The target is a toxin-antitoxin system TumE family protein from Thiothrix lacustris.

Target sequence: MAYNTMMKAKKLLDSKHAFDDGAIQQLVIWDLPKPVFGSQHHYKYSLYYGKNGERIVGYDNERGKGDHKHIHGQEYPYTFSGLDVLVRDFLDDVKRVKHER

Starting antibody Fv, with heavy (HC) and light (LC) chains each numbered sequentially: VH: EVQLVESGGGLVQPGRSLRLSCAASGFTFSKFDMHWARQVPGKGLEWVSGIKPDGSIIEYADSVKGRFAMSRDNAKNSLYLEMNSLRTEDTALYYCAKEPNWNGSDSESYKTVWGQGTTVTVSS VL: DIQMTQSPSSLSASVGDRVTITCRASQSIKLKLSWYQQKPGKAPKLLINSALIQQSGVPPWFSGSGSGTDFTLTISSLQPEDFATYYCQQIFSDPWTFGQGTKVEIK

Here is the predicted structure of the unmutated complex.
């Protein structure tokens, strides 16, 4: 059986890191067989950085809301420009919020 | 800490057989695809074979298909490679490797991990 | 099979130089690429996972970029300890395939 036109969702990235200060960073990206509702591409993602159960930085396109991000609880639209750009934008935001202290 | 320790390498004559073992620790072995790879000294890396967590599907490089048999024992956290009809070109440092499992619960689940290798020398 | 074409095959550089190593896949592998450092007599050391994710304990002057078919490992300021051979590897599908390696030598 090859990967046929009825392929299941495939996980492309699942990275979880726990920092010494108790912060958690988790990146999950799926490649879906159909476009994600509300997005112009086939990737479903949830990128998270938070502490004590509170999301500080988030990028996701879940629940039909399209591509968007969260910084300190505020939601912003996000323009998807590729997988590597997505991850880089997220990690840059995480670096930025870490330096705000 | 994830550890993979290969053993069973040695010097053998062409046409003979050898069995490699890989002892795994620090992760839930039964949840992961496992692989064998090899490296001829001074040369690049070559994939040898891979096996699904339950052992249901095993794949081999064309160069070893029909001669090598990969298996796993999840109760013993062990991976095996039976190498039959060995040839001089099978001489290499053999590594076992853990493939990432994207459904795992910790950061080590999402990394490829390699053992330190065991040397196989096939010579007259 | 997915071919991985790595370039250059070797290079010489001075301490402090920016070094760029590229890897091209014969078909899209999305983010399923690893970068390794290997010194003589040692097992490969994972530097970058999933094309972009720097591993714990890896010096900050290593970074990865790219997705799809074109990938880059960057050493932003080469150090004496970075003498090694570097390999890219795809884990998108079996068989795993590797670039042929890039030997980095200090001038």
């Amino acid at each position: 059986m090859a990967y046929n036109t009825m392929m299941k969702a495939k996980k492309l990235l699942d990275s979880k890191h726990a920092f010494d200060d108790g912060a958690i960073q988790q990146l999950v990206i799926w490649d879906l067989p159909k476009p994600v509702f509300g997005s112009q591409h086939h990737y479903k993602y949830s990128l998270y950085y938070g502490k004590n159960g509170e999301r500080i930085v988030g990028y996701d396109n879940e629940r039909g809301k399209g591509d968007h991000k969260h910084i300190h609880g505020q939601e912003y639209p996000y323009t998807f420009s590729g997988l590597d750009v997505l991850v880089r934008d997220f990690l840059d935001d995480v670096k930025r919020v870490k330096h705000e202290r | 800490e994830v550890q993979l320790v290969e053993s069973g390498g040695g010097l053998v004559q062409p046409g003979r057989s050898l069995r490699l073992s890989c002892a795994a620790s620090g992760f839930t072995f039964s949840k992961f695809d496992m692989h064998w790879a090899r490296q001829v000294p001074g040369k690049g890396l070559e994939w040898v074979s891979g096996i699904k967590p339950d052992g249901s599907i095993i794949e081999y490089a064309d160069s070893v298909k029909g001669r090598f048999a990969m298996s796993r024992d999840n109760a013993k956290n062990s991976l095996y490679l039976e190498m039959n009809s060995l040839r001089t070109e099978d001489t290499a440092l053999y590594y076992c490797a853990k493939e990432p499992n994207w459904n795992g619960s910790d950061s080590e689940s999402y990394k490829t991990v390699w053992g330190q290798g065991t040397t196989v020398t096939v010579s007259s | 099979d997915i071919q991985m074409t790595q370039s250059p095959s070797s290079l010489s550089a001075s301490v402090g130089d920016r070094v760029t190593i590229t890897c091209r896949a014969s078909q899209s592998i999305k983010l399923k690429l690893s970068w390794y450092q290997q010194k003589p007599g040692k097992a490969p050391k994972l530097l970058i996972n999933s094309a972009l994710i720097q591993q714990s304990g890896v010096p900050p002057w290593f970074s990865g970029s790219g997705s799809g078919t074109d990938f880059t490992l960057t050493i932003s300021s080469l150090q004496p300890e970075d003498f090694a051979t570097y390999y890219c590897q795809q884990i998108f599908s079996d068989p795993w395939t590797f670039g042929q390696g890039t030997k980095v030598e200090i001038k």

All structures and effects on binding described here are computed, not measured.

## Candidate 1

LC p.Lys30Arg + p.Leu52Trp is predicted to diminish binding greatly. In the starting template, LC Lys30 in CDR-L1 lies against target Leu12, forms a salt bridge with target Asp31 and hydrogen-bonds to target Tyr43. LC Leu52 in CDR-L2 rests on the target's helical Asp84 and Val87. The candidate has no reliable pose. Either larger side chain may fit poorly, and both swaps are dropped.

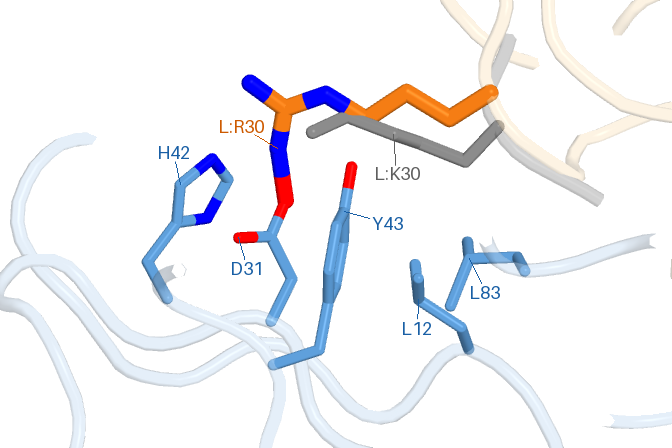
LC p.Lys30Arg near target Leu12, Asp31 and Tyr43, with the old side chain gray, the new one orange and target residues blue. Dashes in these pictures mark polar contacts in a single prediction; some don't hold up in repeat predictions, and the text doesn't count them.

## Candidate 2

HC p.Tyr110Trp is predicted to be harmless. The CDR-H3 tyrosine touches target Asp14, while tryptophan also reaches target Lys11 and Leu13 as the pose shifts. Covering more of this strand with a larger ring brings no evident gain, so the template stays.

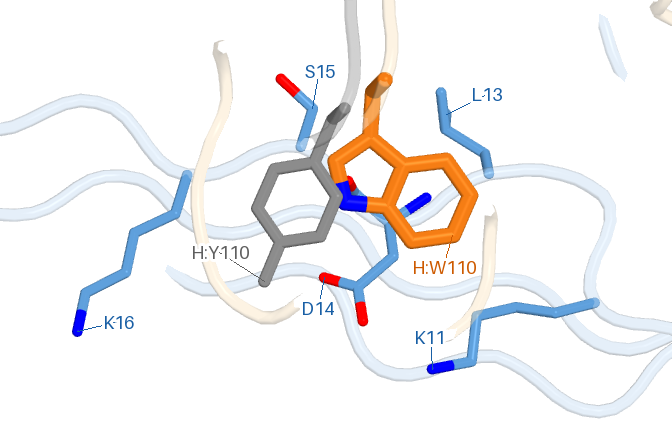
HC p.Tyr110Trp beside target Lys11, Leu13 and Asp14.

## Candidate 3

With LC p.Leu52Met + p.Ile53Phe, predicted binding falls sharply. In the template, these CDR-L2 neighbors bridge helix and strand, LC Leu52 meeting target Asp84 and Val87 and LC Ile53 meeting target Leu13. The candidate cannot be placed with confidence. Both replacements are hydrophobic, which suggests that shape matters here, though neither can be blamed alone. Neither is kept.

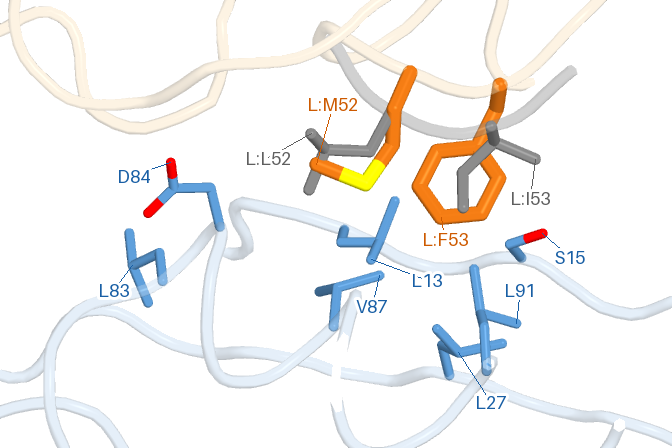
LC p.Leu52Met + p.Ile53Phe near target Leu13, Asp84 and Val87.

## Candidate 4

HC p.Phe32Tyr is predicted to leave binding unchanged. Neither ring at this CDR-H1 position makes lasting contact with the target, so the added hydroxyl has no apparent partner there. The template keeps phenylalanine.

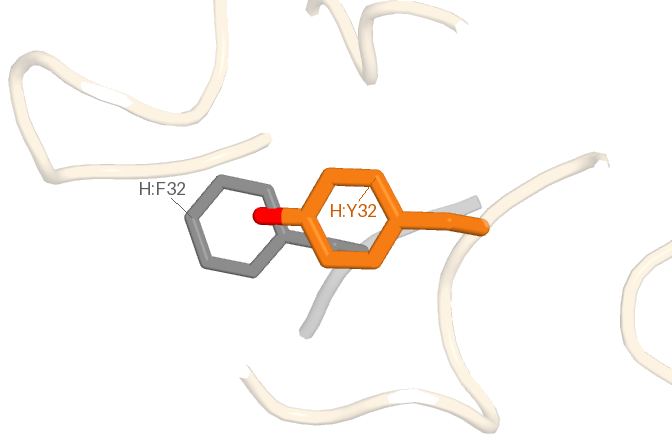
HC p.Phe32Tyr, with no target residue close enough to draw.

## Candidate 5

HC p.Tyr110Asn is predicted to boost binding. Asparagine retains the contact with target Asp14 and adds a hydrogen bond to its backbone. A small amide seems to suit this polar spot better than either aromatic ring. The gain comes even though LC Lys30 loses its hydrogen bond to target Tyr43. This candidate becomes the template.

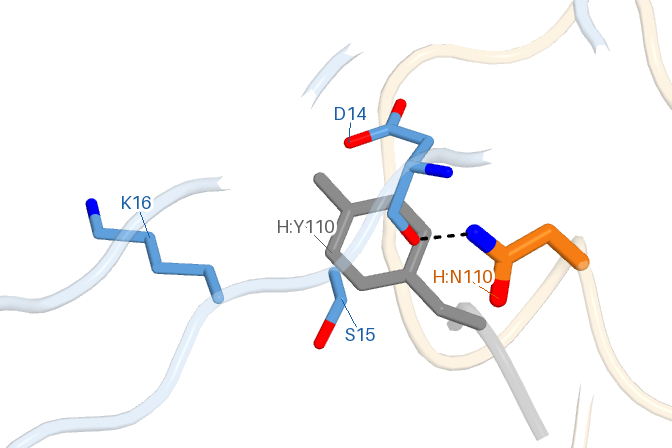
HC p.Tyr110Asn beside target Asp14, Ser15 and Lys16.

## Candidate 6

The pair LC p.Phe92Tyr + p.Asp94Leu is predicted to be helpful. Neither original CDR-L3 residue holds a contact with the target. LC Tyr92 now grazes target Lys10, LC Leu94 stays clear, and HC Trp102 picks up packing against target Asp14. These small differences do not reveal which swap matters. Both enter the template.

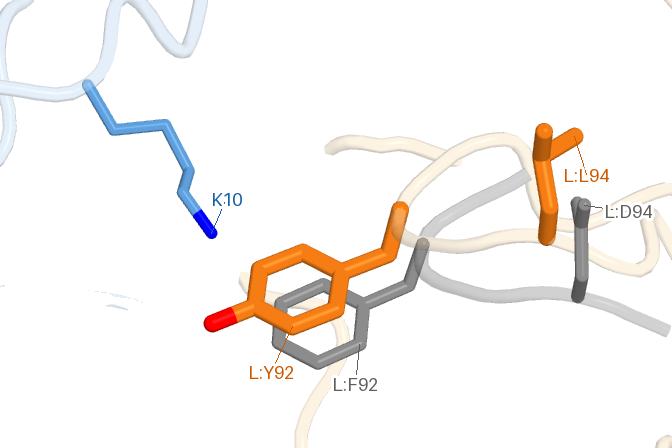
LC p.Phe92Tyr + p.Asp94Leu near target Lys10.

## Candidate 7

For LC p.Ser93Asp, the prediction is no appreciable change in binding. Neither serine nor aspartate at this CDR-L3 position engages the target consistently, so the new charge has no steady partner. The swap is set aside.

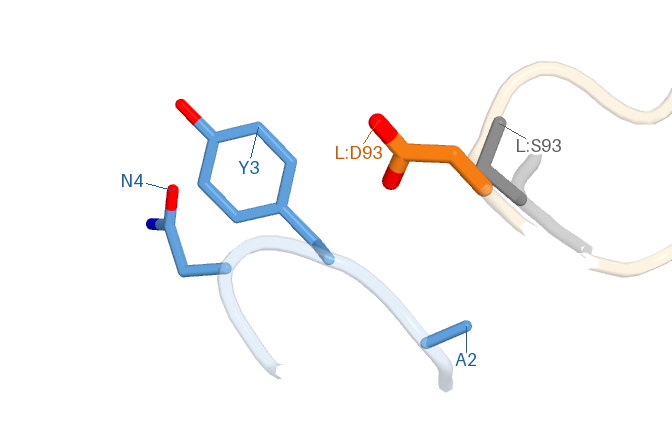
LC p.Ser93Asp with target Ala2, Tyr3 and Asn4.

## Candidate 8

HC p.Asn110Ser + LC p.Leu31Asn + LC p.Ile53Leu is predicted to be very harmful. In the template, HC Asn110 bonds to the backbone of target Asp14, LC Leu31 in CDR-L1 sits against target Leu13 and Leu83, and LC Ile53 also meets target Leu13. No dependable pose emerges for the candidate. Serine may be too short for the hydrogen bond, and asparagine may be too polar to lie between leucines, but the effects cannot be separated. The template stands.

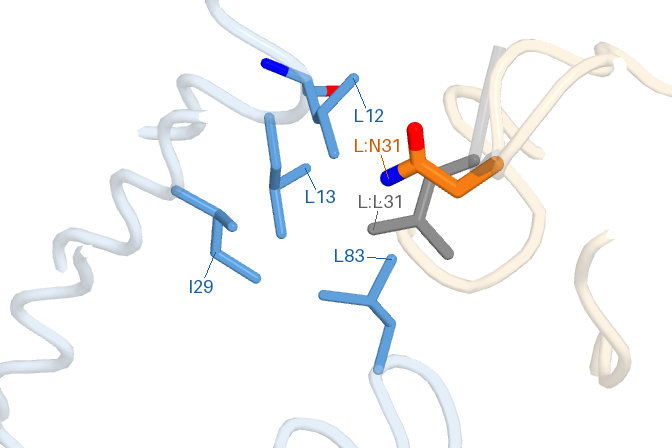
LC p.Leu31Asn, laid onto the earlier design's pose, near target Leu12, Leu13, Ile29 and Leu83.

## Candidate 9

On its own, LC p.Ile53Leu is predicted to boost binding. Both isomers pack against target Leu13, so the contacts do not explain the gain, although leucine's branching farther from the backbone may fit better. The result points to one or both of the other swaps as the trouble in candidate 8. LC Leu53 joins the template.

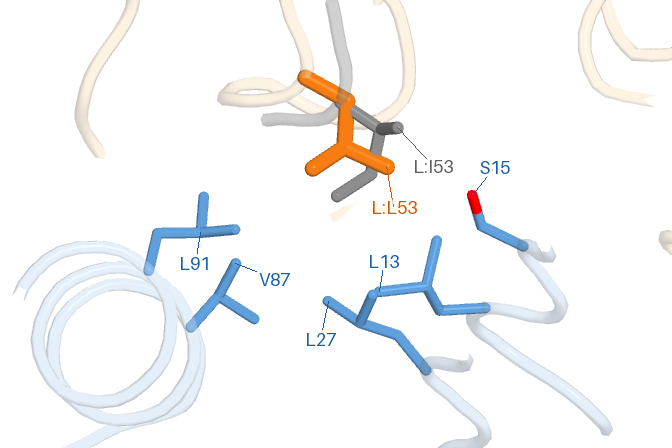
LC p.Ile53Leu near target Leu13, Leu27, Val87 and Leu91.

## Candidate 10

LC p.Leu31Ile + p.Ser93Asp is predicted to have little effect on binding. Where LC Leu31 touches only target Leu83 in the current template, isoleucine also reaches target Leu13. LC Asp93 forms a salt bridge with target Lys10 that serine lacks, and HC Asn110 gains a hydrogen bond to the backbone of target Lys16. The extra contacts yield no net advantage, and neither swap is adopted.

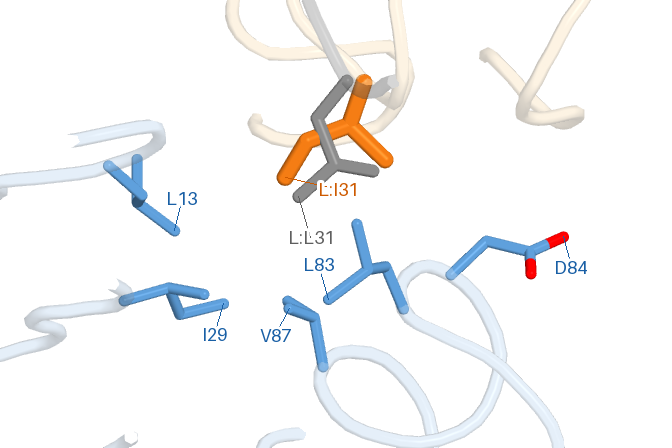
LC p.Leu31Ile near target Leu13, Ile29 and Leu83.

## Candidate 11

Together, HC p.Trp102Asn + LC p.Leu31Ile + LC p.Ile91Asp are predicted to be helpful. HC Trp102 in CDR-H3 only skims target Lys11, Leu13 and Asp14 in the template, whereas asparagine hydrogen-bonds to target Lys11 through its own backbone. LC Ile31 again adds target Leu13 to the contact with target Leu83. LC position 91 in CDR-L3 has no stable contact before or after.

Elsewhere, LC Lys32 gains a hydrogen bond to the backbone of target Leu12, while LC Lys30 loses contact with target Leu83. A closer fit along the strand is a plausible reason for the gain, but no single swap can take the credit. All three go into the template.

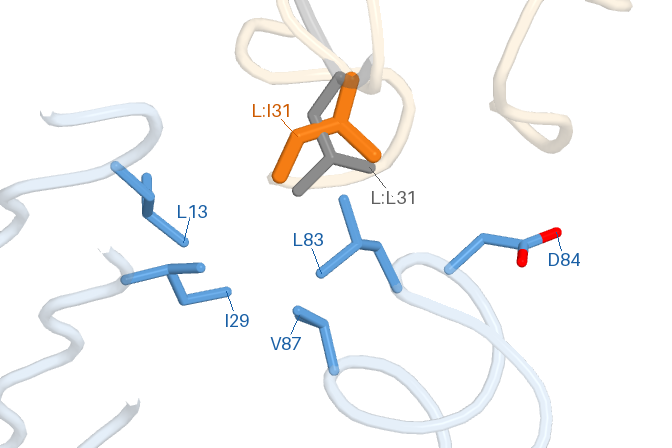
LC p.Leu31Ile with target Leu13, Ile29, Leu83 and Val87.

## Candidate 12

HC p.Phe32Tyr + HC p.Gly104Ser + LC p.Ser93Asp is predicted to be harmless. The backbone of HC Gly104 in CDR-H3 hydrogen-bonds to target Asp14, while serine only brushes target Lys16. The other two positions lack steady contacts in both designs. That hydrogen bond appears dispensable in this combination, but nothing is gained and the template stays.

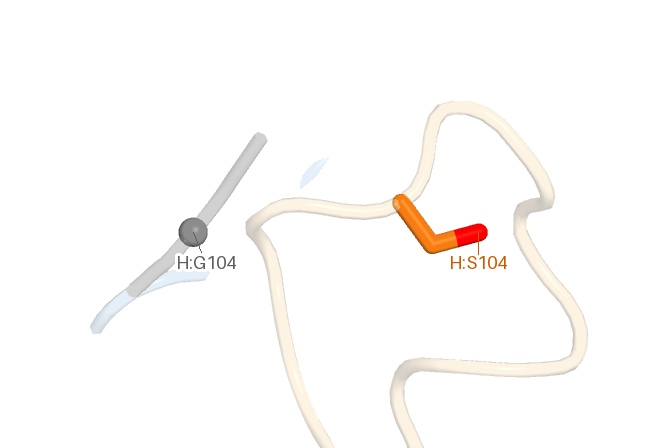
HC p.Gly104Ser, with the old binder laid onto the new pose and no target residue close enough to draw.

## Candidate 13

Predicted binding holds level with HC p.Glu108Pro + LC p.Ser93Asp. Neither position has a lasting target contact before or after. CDR-H3 seems to tolerate the rigid proline, and LC Lys32 loses its bond to the backbone of target Leu12 without evident cost. The swaps are not carried forward.

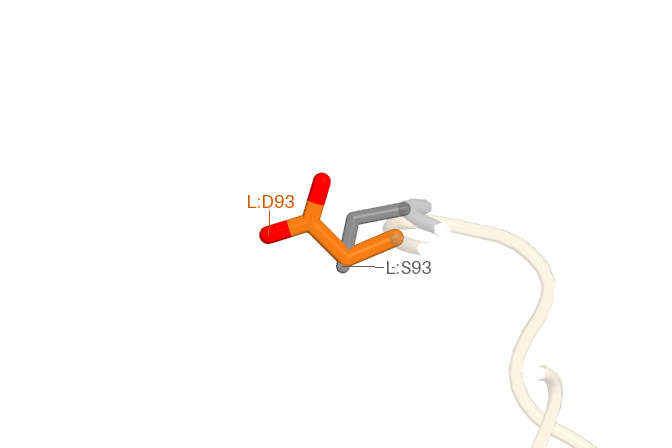
LC p.Ser93Asp, with no target residue within drawing range.

## Candidate 14

HC p.Ser105Met + HC p.Glu108Thr + LC p.Tyr92Trp is predicted to diminish binding. In CDR-H3, position 105 grazes target Lys16 with either side chain, and position 108 stays out of contact. LC Tyr92 lies against target Lys10 and bonds to it through its own backbone. Tryptophan keeps both interactions and adds contact with target Leu12.

LC Lys32 again loses its bond to the backbone of target Leu12, but candidate 13 tolerates that loss, so the contacts leave the decline unexplained. All three swaps are dropped.

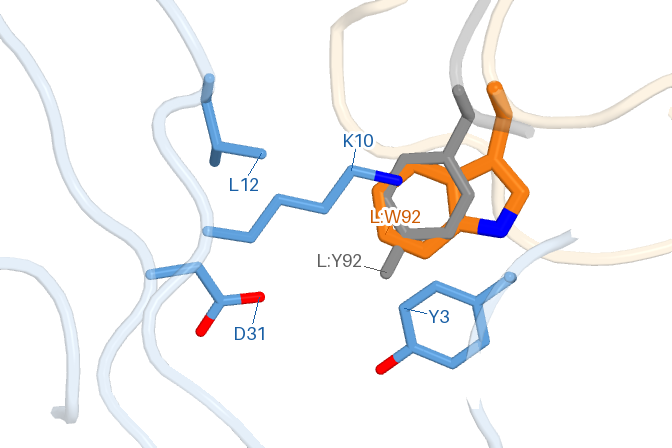
LC p.Tyr92Trp near target Lys10, Leu12 and Asp31.

## Candidate 15

HC p.Asn102Glu is predicted to make no real difference to binding. The backbone hydrogen bond to target Lys11 gives way to glancing contacts with target Lys11 and Asp14. This position appears to accept either polar side chain, and the template keeps asparagine.

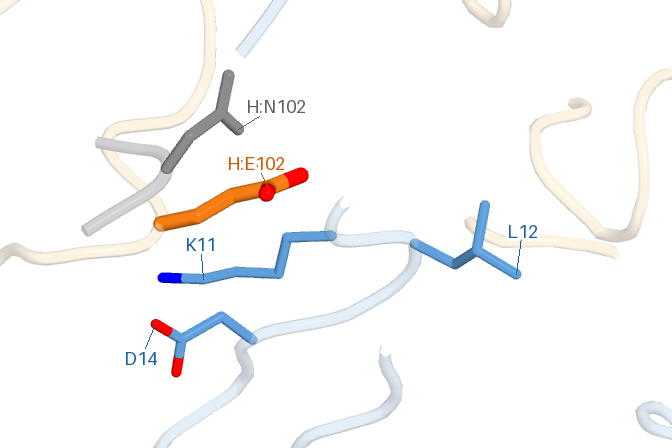
HC p.Asn102Glu near target Lys11, Leu12 and Asp14.

## Final design and target preferences

Candidate 11 is the best design overall, with a confidently modelled interface and far better predicted binding than the start. It carries HC p.Trp102Asn + p.Tyr110Asn and LC p.Leu31Ile + p.Ile53Leu + p.Ile91Asp + p.Phe92Tyr + p.Asp94Leu.

Final sequence: VH: EVQLVESGGGLVQPGRSLRLSCAASGFTFSKFDMHWARQVPGKGLEWVSGIKPDGSIIEYADSVKGRFAMSRDNAKNSLYLEMNSLRTEDTALYYCAKEPNNNGSDSESNKTVWGQGTTVTVSS VL: DIQMTQSPSSLSASVGDRVTITCRASQSIKIKLSWYQQKPGKAPKLLINSALLQQSGVPPWFSGSGSGTDFTLTISSLQPEDFATYYCQQDYSLPWTFGQGTKVEIK

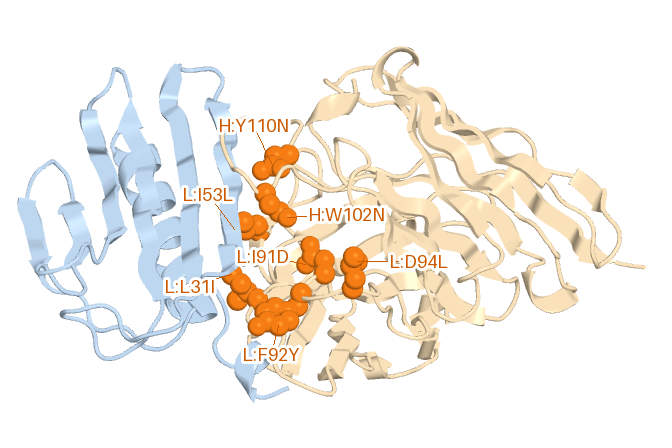
The whole final complex, with the target pale blue, the binder pale orange and side chains that differ from the start as orange spheres.

The predictions favor hydrogen bonding along the target strand from Lys10 to Asp14. A small amide at HC 110 bonds to the backbone of target Asp14. The backbones of LC Tyr92, HC Asn102 and HC Gly104 bond to target Lys10, Lys11 and Asp14, respectively, though the last two bonds appear dispensable.

The hydrophobic surface of target Leu13, Leu83 and Val87 is best served in these models by branched aliphatic side chains, with isoleucine or leucine at LC 31 and leucine at LC 52 and 53. LC Lys30 and Lys32 lay their long side chains against target Leu12, and LC Lys30 also pairs with target Asp31 and Tyr43. Framework LC Ser67 hydrogen-bonds to target Asp84.

The predictions argue against the combinations that put longer or bulkier residues at LC 30, 52 and 53, or that place a polar residue at LC 31 while shortening HC 110, although none of those swaps is tested alone. A larger ring at HC 110 or a negative charge at LC 93 offers no predicted benefit.